# Side-chain replacements in an antibody against a Nostoc head-tail adaptor

The target is the head-tail adaptor protein of Nostoc linckia, or possibly one domain of it.

Target sequence: MGEPFTFQPVNGQAGSKYGIFRDAYTGVDTDGVSIATVEPTIGVRLSDFSQAPRRMDICIIRGVTYRVLRSEPDGDGGSMLYLEKTGVS

Its site combines a largely polar stretch from Gln8 to Ala14, the hydrophobic Met56, Ile58, Ile60 and Leu69, and the basic Arg54, Arg55 and Arg67. The binder is an antibody Fv, numbered sequentially along each chain.

Starting antibody: VH: QVQLVQSGGGLVKPGGSLRLSCAASGFNLNNYYMSWIRQAPGKGLEWVSDIVLLAGLIEYADFVKGRLTISRDNVKNSMYLHMNSLRVEDTAVYYCARGFREHQVWGQGTLVTVSA VL: EIVMTQSPGTLSLSPGETATLSCRASQMYPYADVAWYQQRRGQAPRLLIYGDSERATDTPDRFRGSGSGTDFILTISRLEPEDFAVYYCQYHSIKSATFGQGTKLEIK

All structures and binding effects here, however plausible, are computed rather than measured. Each design modifies the best so far, the incumbent, and is compared with it. Only improvements carry forward.

## Light-chain Y31R + I94M

How does Y31R + I94M affect the bound state?

Prediction: Its stability is essentially unaltered. In CDR-L1, Arg31 gains a backbone hydrogen bond to target Arg55 but loses tyrosine's contact with Leu69. In CDR-L3, Met94 reaches target Met56 and Leu69 but loses the backbone bond to Arg67.

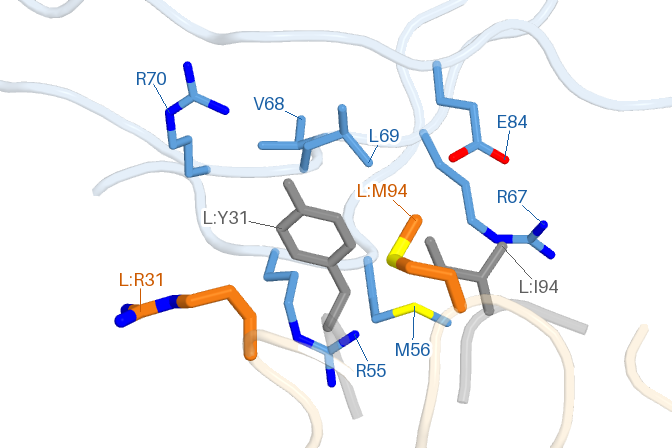
Light-chain Y31R + I94M near target Arg55, Met56, Arg67 and Leu69, with old side chains gray, new ones orange and target residues blue. The close-ups each come from a single predicted structure, whose polar contacts are dashed; the text goes by what most predictions agree on, which may be fewer bonds.

## Light-chain I94F

In the model, does I94F tighten or loosen the complex?

Prediction: Neither. Phenylalanine keeps isoleucine's contacts with target Arg67 and extends to Met56 and Leu69. The ring fits this greasy patch, without evident benefit here.

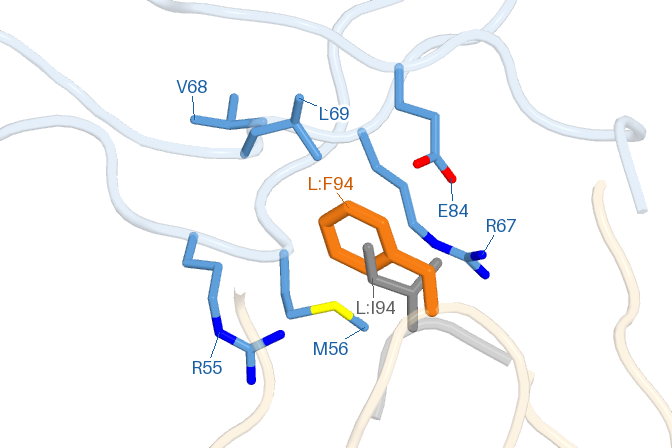
Light-chain I94F near target Met56, Arg67 and Leu69.

## Heavy-chain Y32H + light-chain Y31L

Y32H + Y31L: keep or toss?

Prediction: Either would do for binding, so the incumbent stays. In CDR-H1, His32 still rests against target Gly12 and Gln13, adding backbone-mediated hydrogen bonds with Gln8 and Gly12. Light-chain Leu31 preserves the packing on target Arg55 and Leu69, and both it and light-chain His92 gain backbone bonds to Arg55.

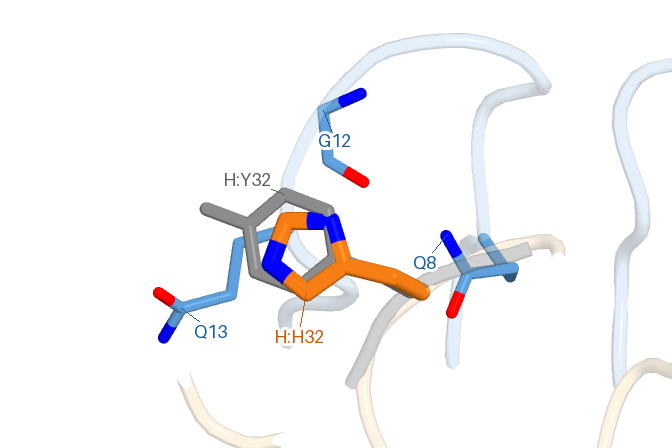
Heavy-chain Y32H near target Gln8, Gly12 and Gln13.

## Heavy-chain N31A

Is N31A an upgrade over the incumbent?

Prediction: No, it is a sideways move. Alanine retains the contact with target Gln13 and the backbone pairing with Ala14. Hydrogen bonds to target Gln8 and, from heavy-chain Glu102, to Gln51 disappear, apparently at little cost.

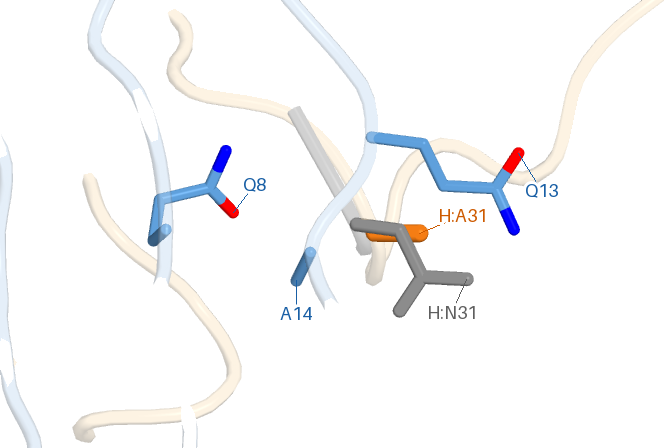
Heavy-chain N31A near target Gln8, Gln13 and Ala14.

## Heavy-chain Y32R

Does Y32R weaken binding?

Prediction: No, binding looks unaffected. Arginine covers target Gly12 and Gln13 as tyrosine does and adds a backbone bond to Gln8. A long side chain can seemingly stand in for the ring.

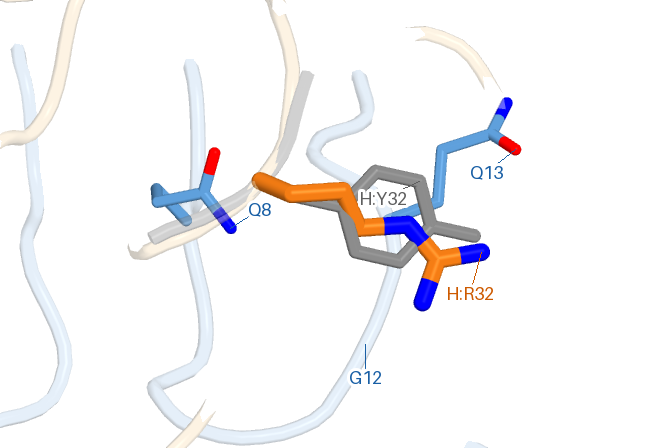
Heavy-chain Y32R near target Gln8, Gly12 and Gln13.

## Heavy-chain Y33L + E102P

Would Y33L + E102P strengthen the antibody's grip?

Prediction: No, it weakens the grip greatly, and no reliable bound arrangement emerges. In the incumbent, Tyr33 touches target Val10 and hydrogen-bonds to Arg67, while Glu102 bonds to target Gln51 and pairs with Arg54. Neither new side chain can supply those polar links, and proline may distort CDR-H3. Either replacement could be responsible.

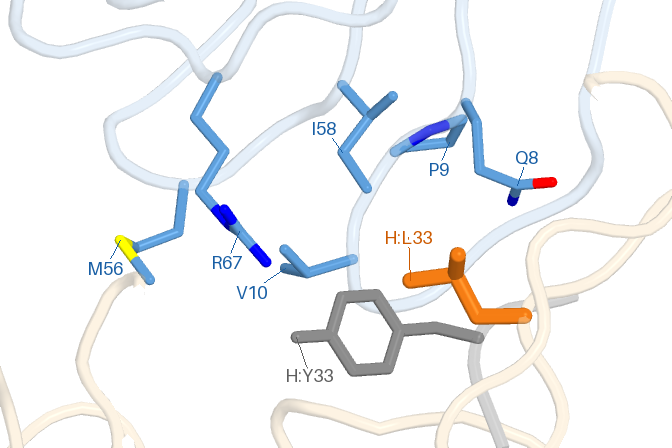
Heavy-chain Y33L near target Val10, Ile58 and Arg67.

## Light-chain A32Q

What does A32Q do to the bound state?

Prediction: It leaves stability about the same. Alanine only grazes target Arg55, and glutamine finds no lasting partner. Light-chain Asp33 loses its salt bridge to Arg55, suggesting that this pairing is dispensable.

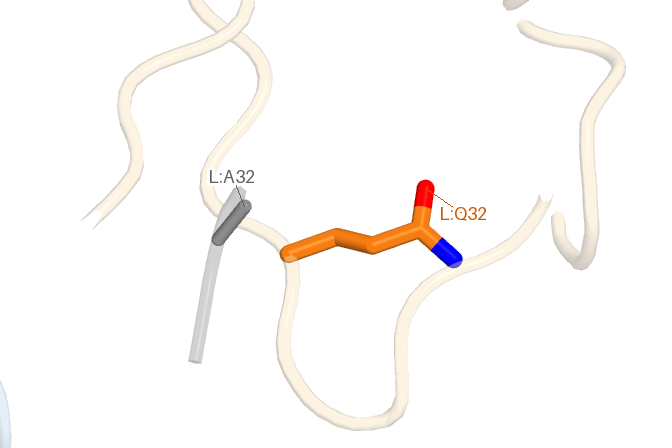
Light-chain A32Q, with no target residue close enough to draw.

## Heavy-chain N31D + G99N

Does N31D + G99N tighten or loosen the modelled complex?

Prediction: It tightens the complex and becomes the incumbent. Asp31 keeps the backbone pairing with target Ala14 but sheds the Gln8 and Gln13 contacts. Asn99, like glycine, only skims the loop around target Asn11.

Other heavy-chain residues shift. Leu54 meets target Ile60, Phe100 moves from Val10 to Gly12, and Arg101 leaves Val10, pairs backbones with Asn11 and escapes the like-charged Arg54. This rearrangement may explain the gain, which neither replacement can claim alone.

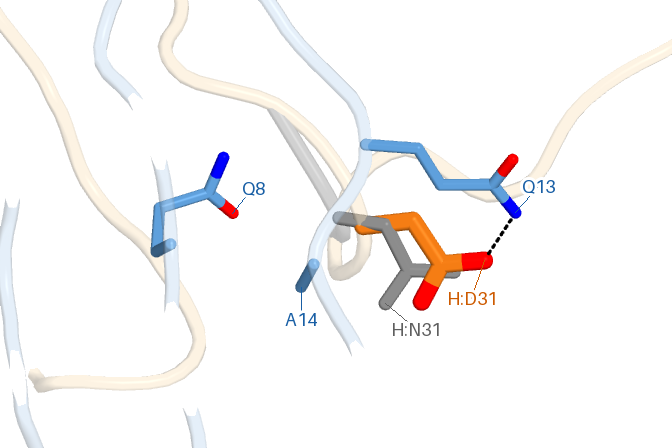
Heavy-chain N31D near target Gln8, Gln13 and Ala14.

## Heavy-chain D31H + light-chain D33N

D31H + D33N: worth keeping, binding-wise?

Prediction: Toss it; binding worsens sharply, and the model cannot place the antibody with confidence. In the incumbent, heavy-chain Asp31 pairs backbones with target Ala14, and light-chain Asp33 now forms a salt bridge with target Arg54. Removing both negative charges may suit this basic site poorly, though their effects cannot be separated.

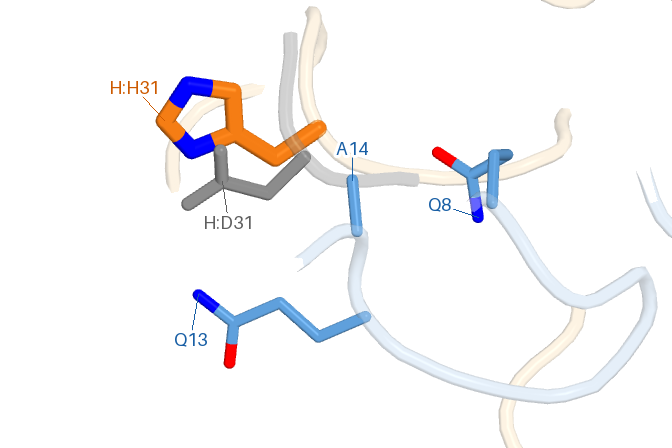
Heavy-chain D31H near target Gln8, Gln13 and Ala14.

## Heavy-chain Y32N

Does Y32N improve on the incumbent?

Prediction: No, it is a downgrade. Asparagine keeps the backbone bond to target Gln8 but loses tyrosine's packing on Gly12 and Gln13 and its hydrogen bond to Gln13. Since histidine and arginine preserve that packing in earlier designs, asparagine is probably too small.

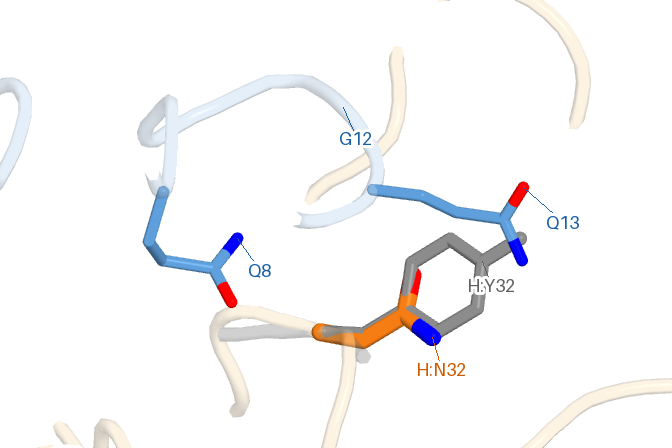
Heavy-chain Y32N near target Gln8, Gly12 and Gln13.

## Heavy-chain L57N + F100S

Is binding weakened by L57N + F100S?

Prediction: Yes, severely, with no dependable pose remaining. In the incumbent, Leu57 of CDR-H2 lies against target Ile58 and Thr86, and Phe100 against Gly12. Small polar side chains plausibly give up that nonpolar contact, but the loss cannot be assigned to either position.

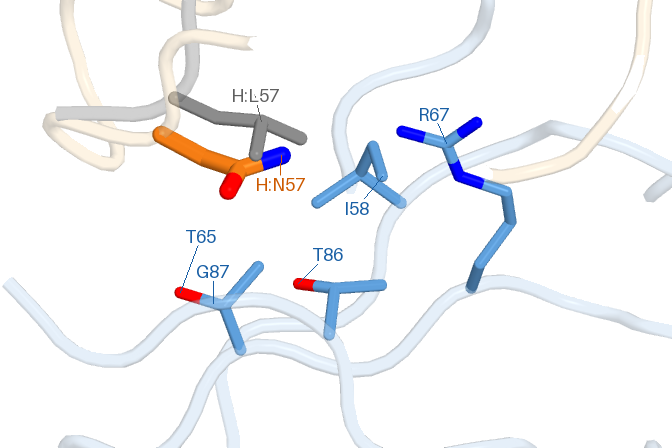
Heavy-chain L57N near target Ile58, Thr65 and Thr86.

## Heavy-chain R101S

Would R101S give a firmer hold on the target?

Prediction: Yes, it strengthens binding and becomes the incumbent. Arginine touches and hydrogen-bonds to target Gln51 and pairs backbones with Asn11. Serine instead bonds to Asn11 through both backbone and side chain, while heavy-chain Leu54 leaves target Ile60. A compact hydroxyl likely suits this loop, and shedding positive charge may help near the target's arginines.

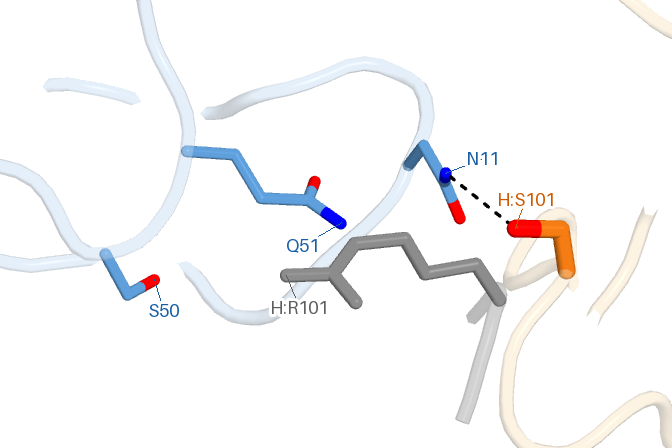
Heavy-chain R101S near target Asn11, Ser50 and Gln51.

## Heavy-chain D31N + Y32F

How would you characterise the impact of D31N + Y32F on the bound state?

Prediction: The bound state is destabilised. Asp31 hydrogen-bonds to target Gln13 in this incumbent, and asparagine loses that link. Phe32 keeps tyrosine's contacts. Elsewhere, heavy-chain Ser101 releases target Asn11 and light-chain His92 leaves target Met56. These losses could explain the decline, without showing which replacement causes it.

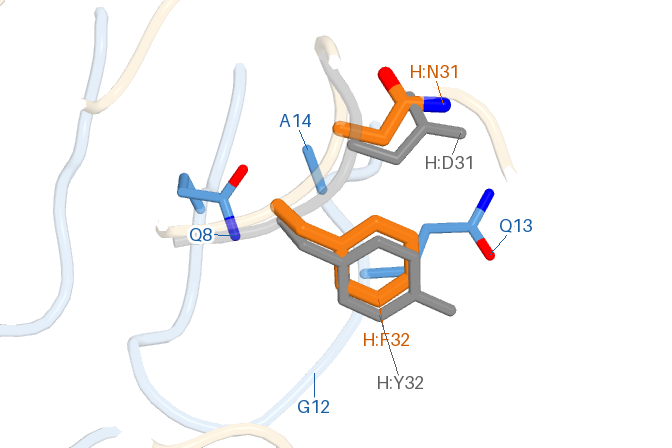
Heavy-chain D31N + Y32F near target Gln8, Gly12, Gln13 and Ala14.

## Heavy-chain F100D + light-chain I94F

Is the modelled complex tighter or looser with F100D + I94F?

Prediction: It is tighter, and this design becomes the incumbent. Heavy-chain Asp100 largely gives up phenylalanine's packing on target Asn11 and Gly12. Light-chain Phe94 adds target Leu69 to the Met56 and Arg67 contacts. In the heavy chain, Asn99 pairs backbones with target Gly12, Ser101 trades its earlier Asn11 bonds for backbone pairing, and Leu54 regains target Ile60.

I94F alone is neutral in the starting antibody, which hints at a role for Asp100's charge or smaller size. The background differs, however, so the credit remains uncertain.

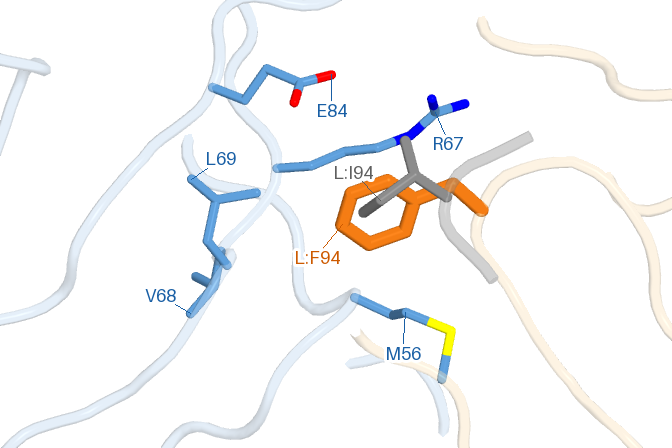
Light-chain I94F near target Met56, Arg67 and Leu69.

## Heavy-chain E59R + light-chain Y31I

E59R + Y31I: keep or toss?

Prediction: Binding is about equal either way, so the incumbent stands. Heavy-chain Arg59 forfeits glutamate's salt bridge to target Arg67, and Leu54 slips off target Ile60. Possibly in compensation, light-chain Ile31 touches target Arg55 and Met56 as well as Leu69, and heavy-chain Tyr33 reaches target Gln8 and Pro9.

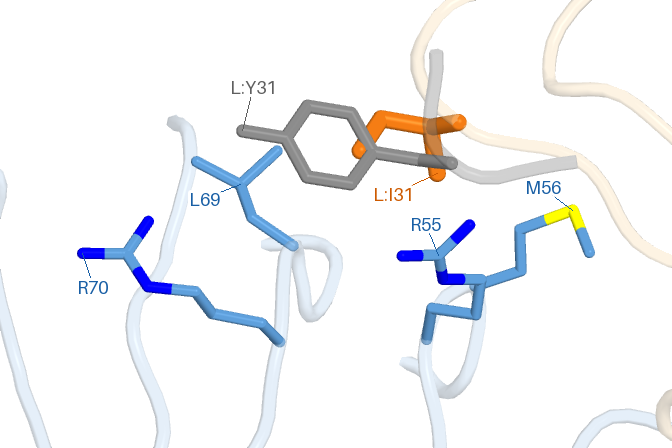
Light-chain Y31I near target Arg55, Met56 and Leu69.

## Heavy-chain Y33F + light-chain D33W

Is Y33F + D33W an upgrade for binding?

Prediction: No, it is a sideways step. Heavy-chain Phe33 spreads from target Val10 to Gln8, Pro9 and Ile58. Light-chain Trp33 replaces a now marginal aspartate, packing on target Val10, Arg55 and Met56 and bonding to Arg55's backbone. Lost links from light-chain Gly51 to target Arg54 and light-chain His92 to target Met56 may offset these gains.

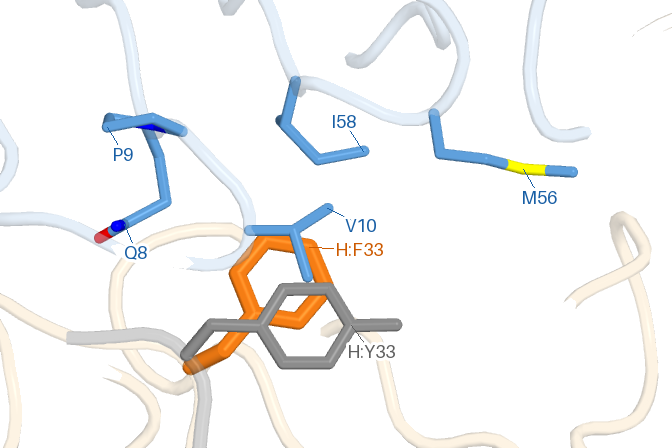
Heavy-chain Y33F near target Gln8, Pro9, Val10 and Ile58.

## Heavy-chain L54Q + light-chain D33Y

Does L54Q + D33Y weaken binding?

Prediction: Yes, it does. Heavy-chain Gln54 only brushes target Thr6 and Ile60, where leucine packs, and Glu59 loses its salt bridge to target Arg67. Light-chain Tyr33 gains a hydrogen bond to target Asn11 and contact with Met56. A polar amide beside Ile60 is a plausible liability, though it is not tested alone.

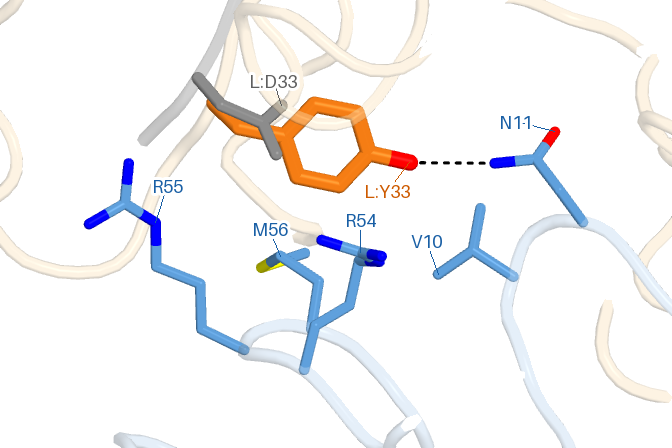
Light-chain D33Y near target Asn11, Arg55 and Met56.

## The resulting antibody

The best design carries heavy-chain N31D + G99N + F100D + R101S and light-chain I94F. It is predicted to bind far better than the starting antibody, with moderate confidence in the interface.

Final antibody: VH: QVQLVQSGGGLVKPGGSLRLSCAASGFNLNDYYMSWIRQAPGKGLEWVSDIVLLAGLIEYADFVKGRLTISRDNVKNSMYLHMNSLRVEDTAVYYCARNDSEHQVWGQGTLVTVSA VL: EIVMTQSPGTLSLSPGETATLSCRASQMYPYADVAWYQQRRGQAPRLLIYGDSERATDTPDRFRGSGSGTDFILTISRLEPEDFAVYYCQYHSFKSATFGQGTKLEIK

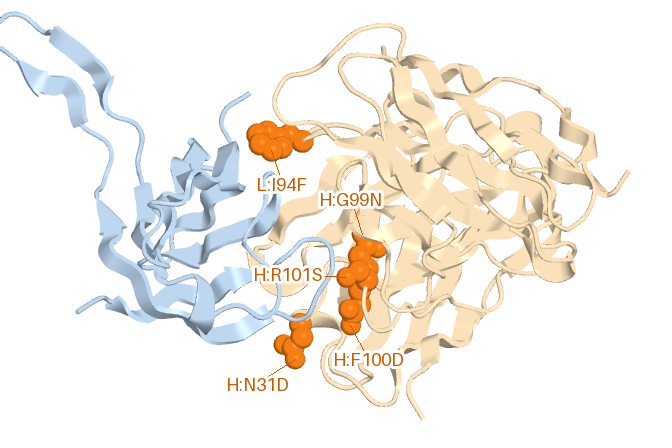
The final complex, with the target pale blue, the antibody pale orange and side chains that differ from the start as orange spheres.

## What this target wants

Along target Asn11 to Ala14, the predictions favor backbone pairing from heavy-chain positions 31, 99 and 101. The best combination has aspartate at 31, small polar or acidic residues at 99 to 101, and a side chain at 32 large enough to cover target Gly12 and Gln13.

Nonpolar contacts come from an aromatic at heavy-chain 33 on target Val10, leucines at heavy-chain 54 and 57 near target Ile60 and Thr86, and light-chain Phe94 on target Met56, Arg67 and Leu69. Light-chain 31 tolerates varied side chains. Heavy-chain Glu59 and light-chain Asp52 pair with target Arg67 and Arg55, although individual salt bridges can prove expendable.

The predictions argue against arginine at heavy-chain 101 and asparagine at heavy-chain 32. More tentatively, because the evidence comes from paired replacements, they discourage polar residues at heavy-chain 54 and 57, proline at heavy-chain 102 and removing several acidic groups at once. Extra contacts alone often leave predicted binding unchanged.